How does an antibody grip a surface where acidic and basic side chains lie among small hydrophobic patches? It has to offset the cost of stripping water from charged groups while fitting the nonpolar ones beside them. That is the problem posed by this site on a DUF3553 domain-containing protein from Alphaproteobacteria.

Target sequence: MPQREFSSHFAPGDFVRHPERPEWGLGRIQSAHGARLTATFENAGKQSINAEAISLVRIEPPEAE

Starting antibody Fv: VH: QVQLVESGGGVVQPGRSLRLSCAASGFTFSDYDMHWVRQAPGKGLEWVAVILHGTNKKYSVDSVKGRFTISRDNSKNTLFLQMNSLRAEDTAVYYCAKFSGFPGEDSDLNVWGQGTTVTVSS VL: QSVLTQPPSVSAAPGQKVTISCSGSSSDIENNENSWYQQLPGTAPKLLIYDDDKRPSGIPDRFSGSKSGTSTTLGITGLQTGDEADYYCGTNLLIRARVVFGGGTKLTVL

Here is the predicted structure of the unmutated complex.
Amino acid sequence: MPQREFSSHFAPGDFVRHPERPEWGLGRIQSAHGARLTATFENAGKQSINAEAISLVRIEPPEAE
Amino acid sequence: QVQLVESGGGVVQPGRSLRLSCAASGFTFSDYDMHWVRQAPGKGLEWVAVILHGTNKKYSVDSVKGRFTISRDNSKNTLFLQMNSLRAEDTAVYYCAKFSGFPGEDSDLNVWGQGTTVTVSS
Amino acid sequence: QSVLTQPPSVSAAPGQKVTISCSGSSSDIENNENSWYQQLPGTAPKLLIYDDDKRPSGIPDRFSGSKSGTSTTLGITGLQTGDEADYYCGTNLLIRARVVFGGGTKLTVL
Repeated sequence: MPQREFSSHFAPGDFVRHPERPEWGLGRIQSAHGARLTATFENAGKQSINAEAISLVRIEPPEAE
Repeated sequence: QVQLVESGGGVVQPGRSLRLSCAASGFTFSDYDMHWVRQAPGKGLEWVAVILHGTNKKYSVDSVKGRFTISRDNSKNTLFLQMNSLRAEDTAVYYCAKFSGFPGEDSDLNVWGQGTTVTVSS
Repeated sequence: QSVLTQPPSVSAAPGQKVTISCSGSSSDIENNENSWYQQLPGTAPKLLIYDDDKRPSGIPDRFSGSKSGTSTTLGITGLQTGDEADYYCGTNLLIRARVVFGGGTKLTVL
């Protein structure tokens, strides 16, 4: 397994949703340090996510505007 | 410390182009969304454009779409604004600003440059 | 189009307290983190308040922020003549990847 494999499945700038918090709305990854993700959600602000415990769902970036 | 320095402003005729630069230092430039904000003489602040970290996705205010292009060169710690088809209403001081959403840091547009002045007049 | 409304001017005497309001829609104010910026004459804006009520390092505690419903408020106590500036509220629309500013409030210290 390569050392540089995308272990959290996410990179900074990715758009996501929280599968257990649909009320949080659309989120965006701000940082990834191993399994520790920081993401900002439109209805929940900045959140620290353990990617080993929560599988965020990557979605397509929204259209400009 | 963290610093942003704009350059490239000047006096130009309508229809001409200018390219603004913003030199960044004191932080890992590629980790942050970068914004341009402008202020017309005697007026308030107007958000102009952003380039997101990571994906480099770009967004801009409607009045500049198709005319202005934000870009960045992470290897040179530099943000750019290419301004084409300039109009008199683009006359303003242009600021670059760093946005942070990271935990443990001050949030929002937490660092601004001193601004560079663009004057569009015939 | 998002609109944040501020009074165009406020004034108070040195040593007094002043408040500056900012109102907008539920989608702009209630659902997002709000900020305040100070612009001293001839200078770039400076962040005063982020995440509705938090101060950046170096901002004295006589500056405060609060939010109620669709309105945010900047409070300044112990007014000094050096506080005479323009003040802008801002709303961080991070997911739409932009910041919206209010029209600004000129503070005069009499």

Every structure and binding outcome here comes from computation rather than experiment. Numbering is sequential along each chain; antibody residues are marked VH or VL, and unmarked residues are the target's.

## VH 52 and 59

Would one expect VH p.Leu52Arg with VH p.Tyr59Met to bind less well than the starting design?

Yes, weaker binding is expected. In CDR-H2, the leucine rests against Phe15 and Arg28, while the tyrosine touches Ala64 and hydrogen-bonds to the Pro62 backbone. The mutant cannot be placed reliably. Repulsion from Arg28 or loss of the tyrosine hydroxyl could be responsible.

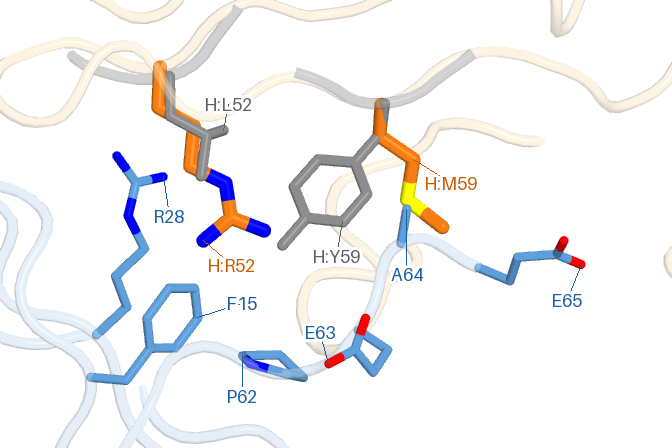
VH p.Leu52Arg and VH p.Tyr59Met are overlaid on the earlier pose, with old side chains gray, new ones orange, and target residues including Phe15, Arg28 and Pro62 blue. Throughout, dashed lines are the polar contacts of just the one model drawn; a bond that most other predictions lack is treated as absent in the text.

## Isoleucine at VH 52

With VH p.Leu52Ile, would the antibody be expected to hold the target more firmly?

No, less firmly, according to the prediction, and its placement is uncertain. Isoleucine is similarly hydrophobic but branches nearer the backbone, suggesting that shape matters beside Phe15 and Arg28.

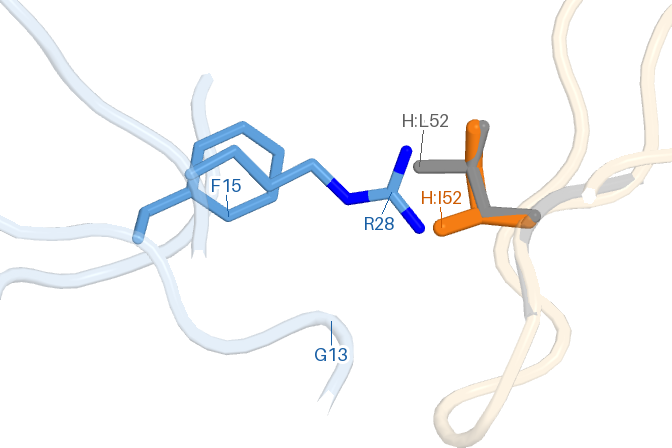
VH p.Leu52Ile is overlaid on the earlier pose beside Gly13, Phe15 and Arg28.

## VH 54 and VL 95

Does VH p.Gly54Val with VL p.Ile95Phe improve, impair or maintain binding?

It is predicted to impair it. The CDR-H2 glycine has no steady contact, while the CDR-L3 isoleucine lies against Leu26, Gly27 and Glu42. No dependable complex emerges; valine may strain its loop, or the ring may crowd the target.

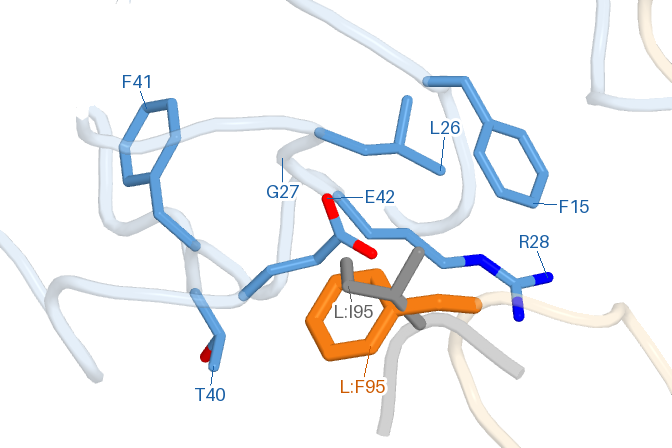
VL p.Ile95Phe appears with Leu26, Gly27 and Glu42.

## VH 53 and VL 51

Is VH p.His53Glu with VL p.Asp51Tyr expected to bind less well than the running best?

Yes, weaker binding is predicted. The CDR-H2 histidine only grazes Pro12 and Gly13, but the CDR-L2 aspartate forms a salt bridge with Lys46 that tyrosine cannot make. That may contribute, though the mutant's binding geometry is unresolved.

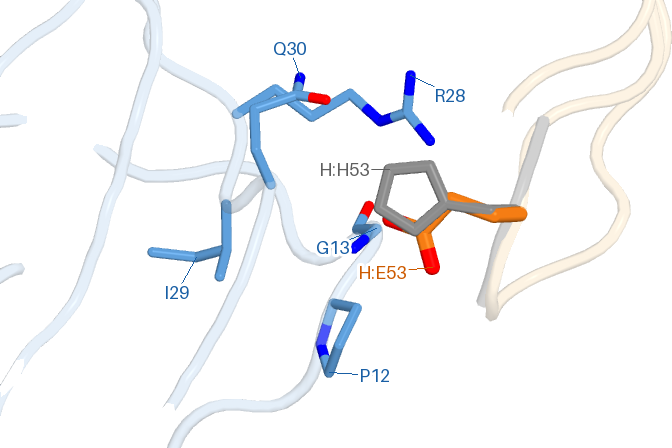
VH p.His53Glu is superimposed on the earlier pose near Pro12 and Gly13.

## VH 54 and 102

Would VH p.Gly54Glu with VH p.Phe102Ser give a firmer predicted hold?

No, the predicted hold is looser, with no trustworthy structure. Serine probably cannot replace the CDR-H3 phenylalanine against Gln30, and losing the flexible CDR-H2 glycine may also matter.

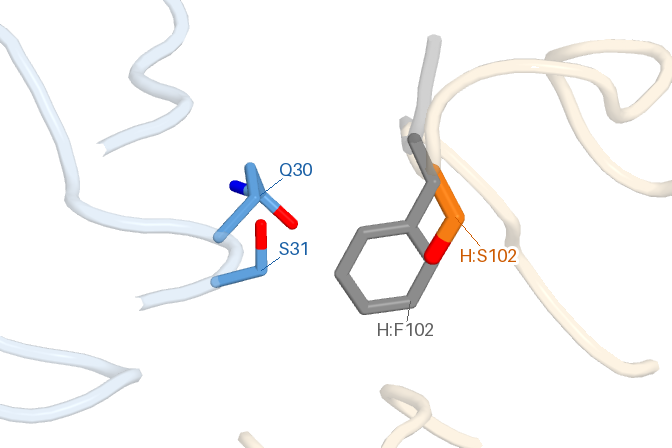
VH p.Phe102Ser is laid onto the earlier pose beside Gln30 and Ser31.

## Glutamate at VH 55

Is VH p.Thr55Glu likely to improve, impair or maintain binding?

It improves predicted binding, and this mutant replaces the start as the running best. The CDR-H2 threonine has no lasting contact, whereas the longer glutamate reaches Pro61, and VH Tyr59 settles against Pro62. An unfavorable approach of VH Asp62 to Glu65 disappears, as do the salt bridges from VH Lys65 to Glu65 and VL Asp51 to Lys46. The gain may reflect this wider adjustment.

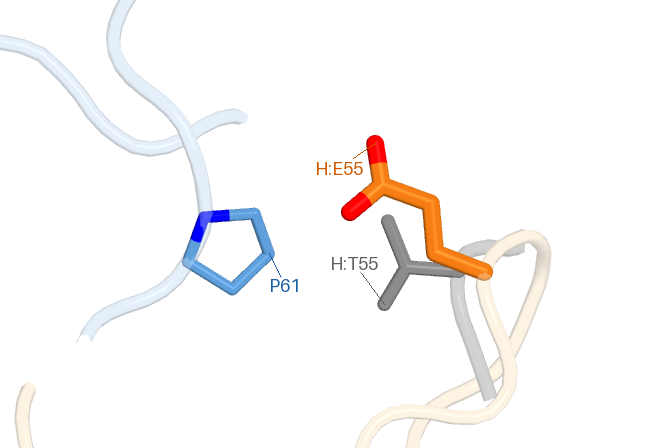
VH p.Thr55Glu appears beside Pro61, with the old antibody laid onto the new pose.

## CDR-H3, CDR-L1 and CDR-L3

Are VH p.Phe102Asn, VH p.Asn110Asp, VL p.Asn31Lys and VL p.Ile95Val together expected to make the antibody bind less well?

Yes, weaker binding is predicted. In the running best, VH Phe102 meets Pro12, Gly13 and Arg28, VL Asn31 hydrogen-bonds to the Glu42 backbone, and VL Ile95 covers Leu26 through Arg28 and Glu42. VH Asn110 has no steady partner. The mutant has no reliable pose, and no single mutation can be blamed.

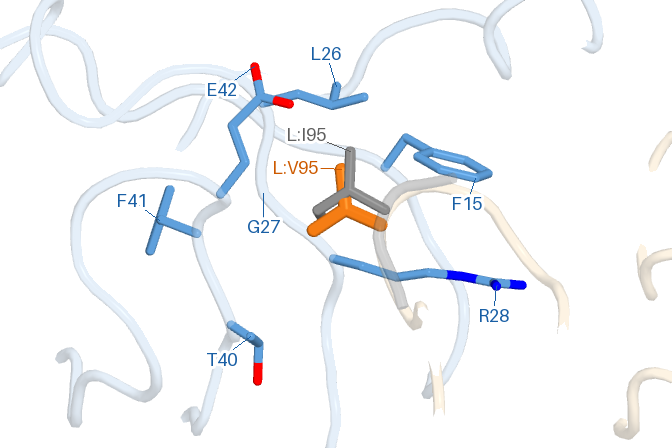
VL p.Ile95Val is shown with Leu26, Gly27, Arg28 and Glu42.

## Asparagine at VH 52

Would VH p.Leu52Asn be expected to make the antibody hold on more firmly?

No, far less firmly in the prediction, which finds no convincing placement. A polar amide presumably makes a poor substitute for leucine against the Phe15 ring. Together with the isoleucine result, this suggests a need for both nonpolar character and a particular shape.

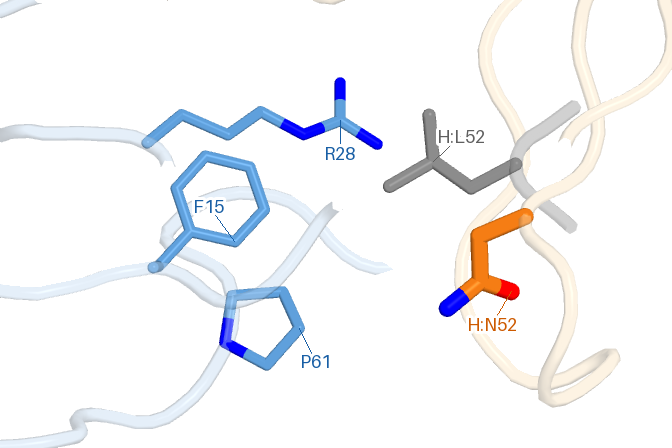
VH p.Leu52Asn is shown with Phe15, Arg28 and Pro61.

## Threonine at VL 31

Does VL p.Asn31Thr strengthen, weaken or preserve binding?

It is expected to weaken it. This CDR-L1 asparagine hydrogen-bonds to the Glu42 backbone and leans on Asn43. Shorter, beta-branched threonine may fit that loop poorly, although its own contacts cannot be assigned.

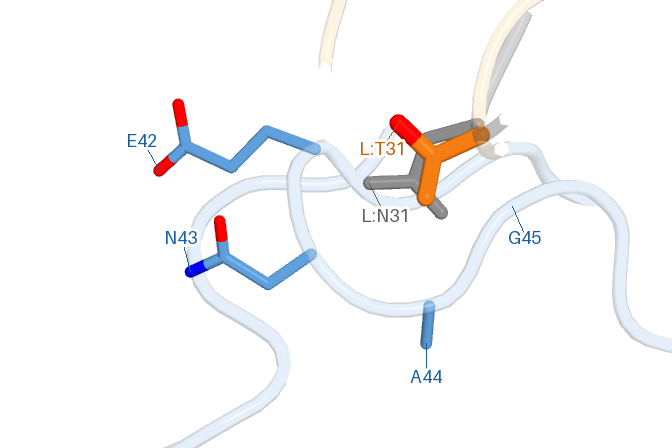
VL p.Asn31Thr is overlaid on the earlier pose beside Glu42 through Gly45.

## VH 101 and VL 95

Would one expect VH p.Gly101Ile with VL p.Ile95Thr to bind less well?

No, far better binding is expected, and both mutations enter the running best. Where the CDR-H3 glycine has no steady contact, isoleucine nestles against Pro12, Arg28 and Gln30, plausibly filling empty space. VL Thr95 keeps Leu26 and Gly27 but releases Arg28 and Glu42. Elsewhere, VL Glu33 gains a hydrogen bond to Gln30, while VH Phe102 leaves Gly13 and Arg28. This comparison alone cannot divide the credit.

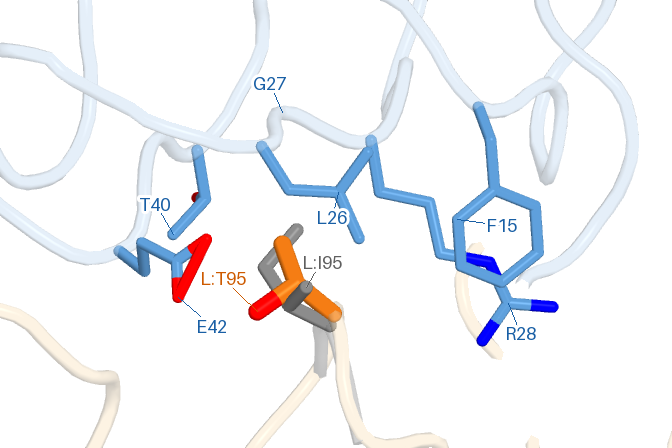
VL p.Ile95Thr appears with Leu26, Gly27, Arg28 and Glu42.

## The VH loops and VL 96

Would VH p.Asp33Glu, VH p.Glu55Thr, VH p.Phe102Asn and VL p.Arg96Lys together be expected to tighten the hold?

Yes, the predicted hold is firmer, making this the running best. In CDR-H1, VH Glu33 preserves the salt bridge to Arg28. VH Thr55 touches Pro61, which the glutamate by now no longer does. VH Asn102 gives up Pro12 and brushes Gln30 and Ser31, while VL Lys96 just reaches Glu42. New contacts elsewhere may help: VH Lys57 meets Glu63, and the VH Ile101 backbone hydrogen-bonds to Gln30. Each mutation's share is unknown.

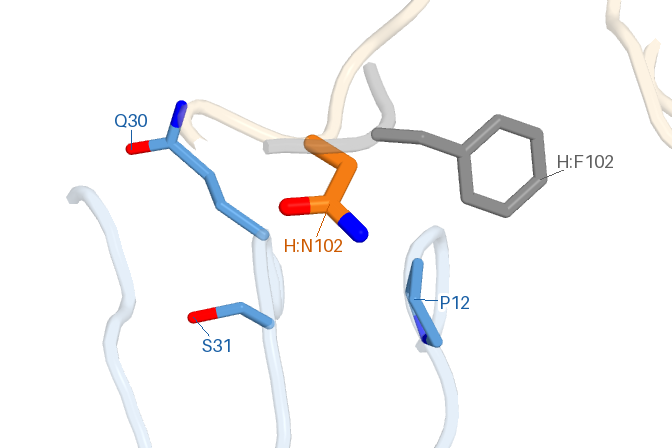
VH p.Phe102Asn is shown with Pro12, Gln30 and Ser31.

## VH 102 and VL 94

Does VH p.Asn102His with VL p.Leu94Val improve, impair or maintain binding?

It impairs predicted binding. The histidine rests on Ser31. In CDR-L3, valine keeps leucine's backbone hydrogen bond to Arg28 and its packing against Arg28 and Thr40, but falls short of Gln30. VH Lys65 also loses its hydrogen bond to the Glu65 backbone. Either loss could contribute.

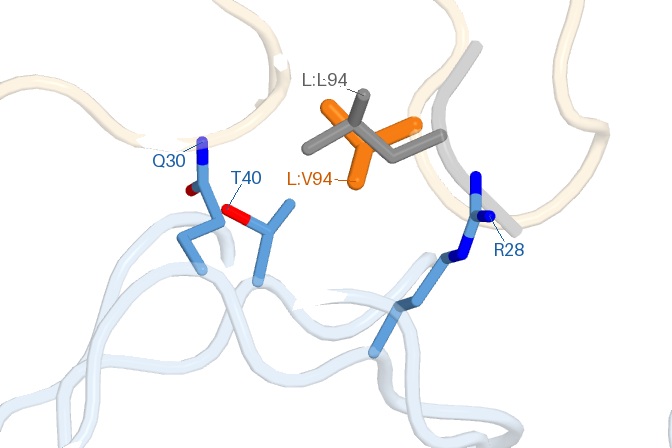
VL p.Leu94Val appears with Arg28, Gln30 and Thr40.

## Proline at VH 102

Is VH p.Asn102Pro expected to bind less well than the running best?

No, comparable binding is predicted, and the asparagine stays. Proline meets Pro12 and VL Thr95 reaches Glu42, but VH Ile101 loses its Arg28 contact and its backbone hydrogen bond to Gln30. These changes may roughly cancel.

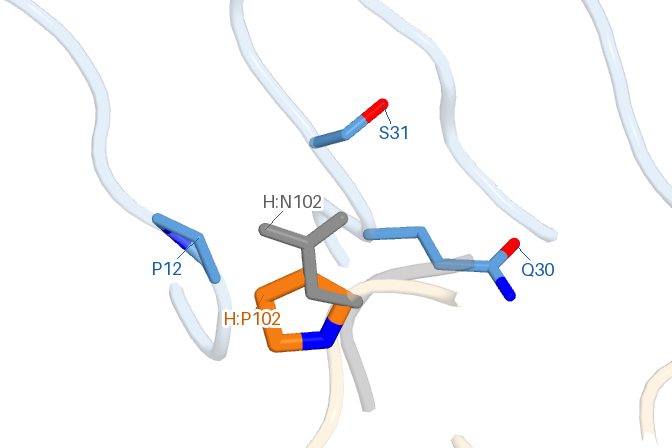
VH p.Asn102Pro is shown with Pro12, Gln30 and Ser31.

## VH 103 and VL 31

With VH p.Pro103Glu and VL p.Asn31Leu, would the antibody be expected to hold on more firmly?

No, about as firmly in the prediction, so neither is kept. The CDR-H3 contact moves from Gln30 to Ser31. Leucine loses the hydrogen bond to Glu42 but still covers Asn43 and Gly45, hinting that fit may matter more than that bond, unless the glutamate compensates.

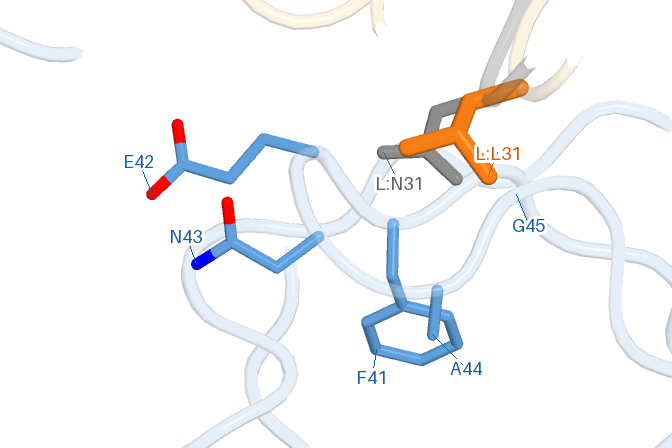
VL p.Asn31Leu appears beside Glu42, Asn43 and Gly45.

## Glycine at VH 101

Is VH p.Ile101Gly likely to improve, impair or maintain binding?

It greatly impairs predicted binding. Glycine merely skims Gln30, giving up the packing against Pro12, Arg28 and Gln30 along with the backbone hydrogen bond. This single reversal isolates the isoleucine's value, which probably lies in filling that space and steadying the loop.

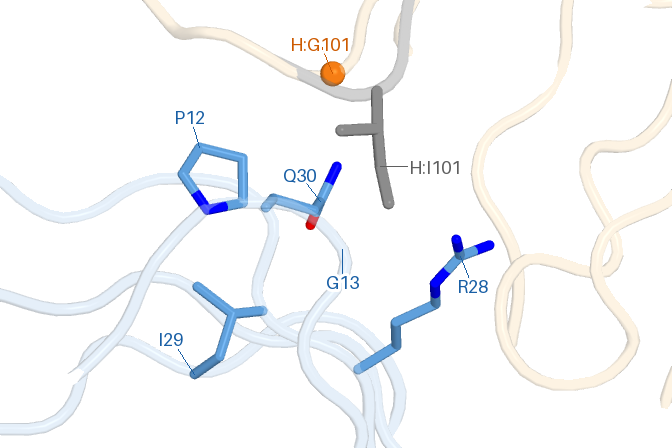
VH p.Ile101Gly is shown with Pro12, Arg28 and Gln30.

## CDR-H2, CDR-H3 and CDR-L1

Is a mutant combining VH p.Leu52Phe, VH p.Thr55Val, VH p.Ile101Thr and VL p.Asn31Glu predicted to bind less well?

Yes, far weaker binding is expected, with no credible complex. Phenylalanine may crowd Phe15, threonine offers Pro12 and Arg28 less nonpolar surface, and glutamate may repel Glu42. Valine's effect beside Pro61 cannot be separated from these.

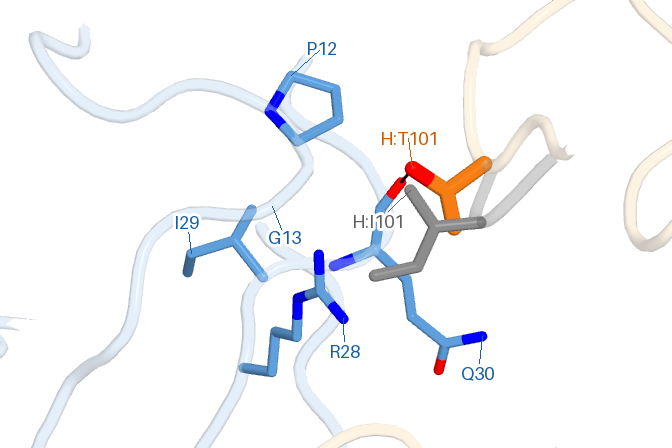
VH p.Ile101Thr appears with Pro12, Arg28 and Gln30.

## Tyrosine at VH 55

Would VH p.Thr55Tyr be expected to give a firmer hold?

No, the predicted hold is about the same, and the threonine stays. Tyrosine likewise lies against Pro61, while VH Lys57 loses its packing against Glu63. The larger ring apparently brings no net benefit.

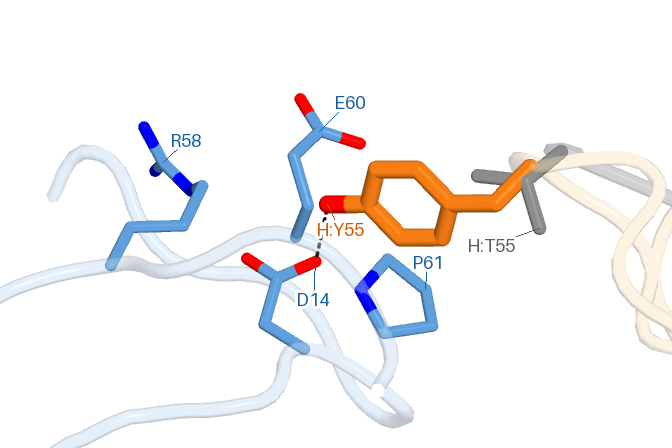
VH p.Thr55Tyr is shown with Asp14, Arg58, Glu60 and Pro61.

## What the target asks for

The best design overall carries VH p.Asp33Glu, VH p.Gly101Ile, VH p.Phe102Asn, VL p.Ile95Thr and VL p.Arg96Lys. Its interface is confidently modelled, and its predicted binding is far better than the start's.

Final sequence: VH: QVQLVESGGGVVQPGRSLRLSCAASGFTFSDYEMHWVRQAPGKGLEWVAVILHGTNKKYSVDSVKGRFTISRDNSKNTLFLQMNSLRAEDTAVYYCAKFSINPGEDSDLNVWGQGTTVTVSS VL: QSVLTQPPSVSAAPGQKVTISCSGSSSDIENNENSWYQQLPGTAPKLLIYDDDKRPSGIPDRFSGSKSGTSTTLGITGLQTGDEADYYCGTNLLTKARVVFGGGTKLTVL

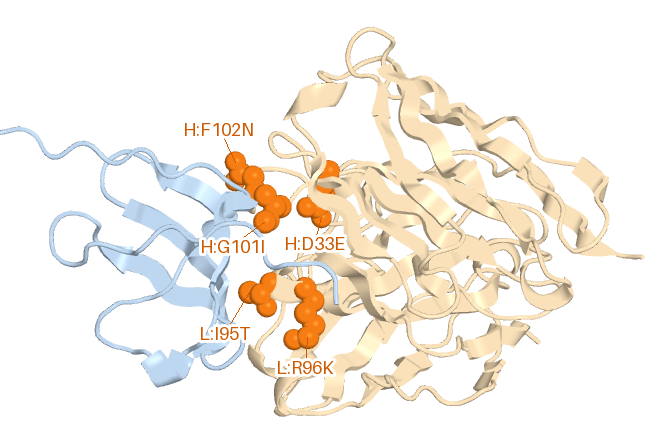
The whole complex shows the target in pale blue and the antibody in pale orange, with side chains that differ from the start as orange spheres.

The predictions favor well-fitted aliphatic side chains at the core: VH Ile101 against Pro12, Arg28 and Gln30, VH Leu52 against Phe15, and probably VL Leu94 across Arg28, Gln30 and Thr40. Complementary charges surround them in the model, with VH Glu33 facing Arg28, VL Glu33 and VL Asp51 facing Lys46, and VH Lys57 facing Glu63. VH Tyr59, VH Lys65 and VL Asn31 hydrogen-bond to the backbone of target loops.

There is some latitude at VH 55, which accepts threonine or tyrosine, and at VH 102, which accepts asparagine or proline. The predictions most clearly disfavor removing the side chain at VH 101, making VH 52 polar or beta-branched, and placing threonine at VL 31.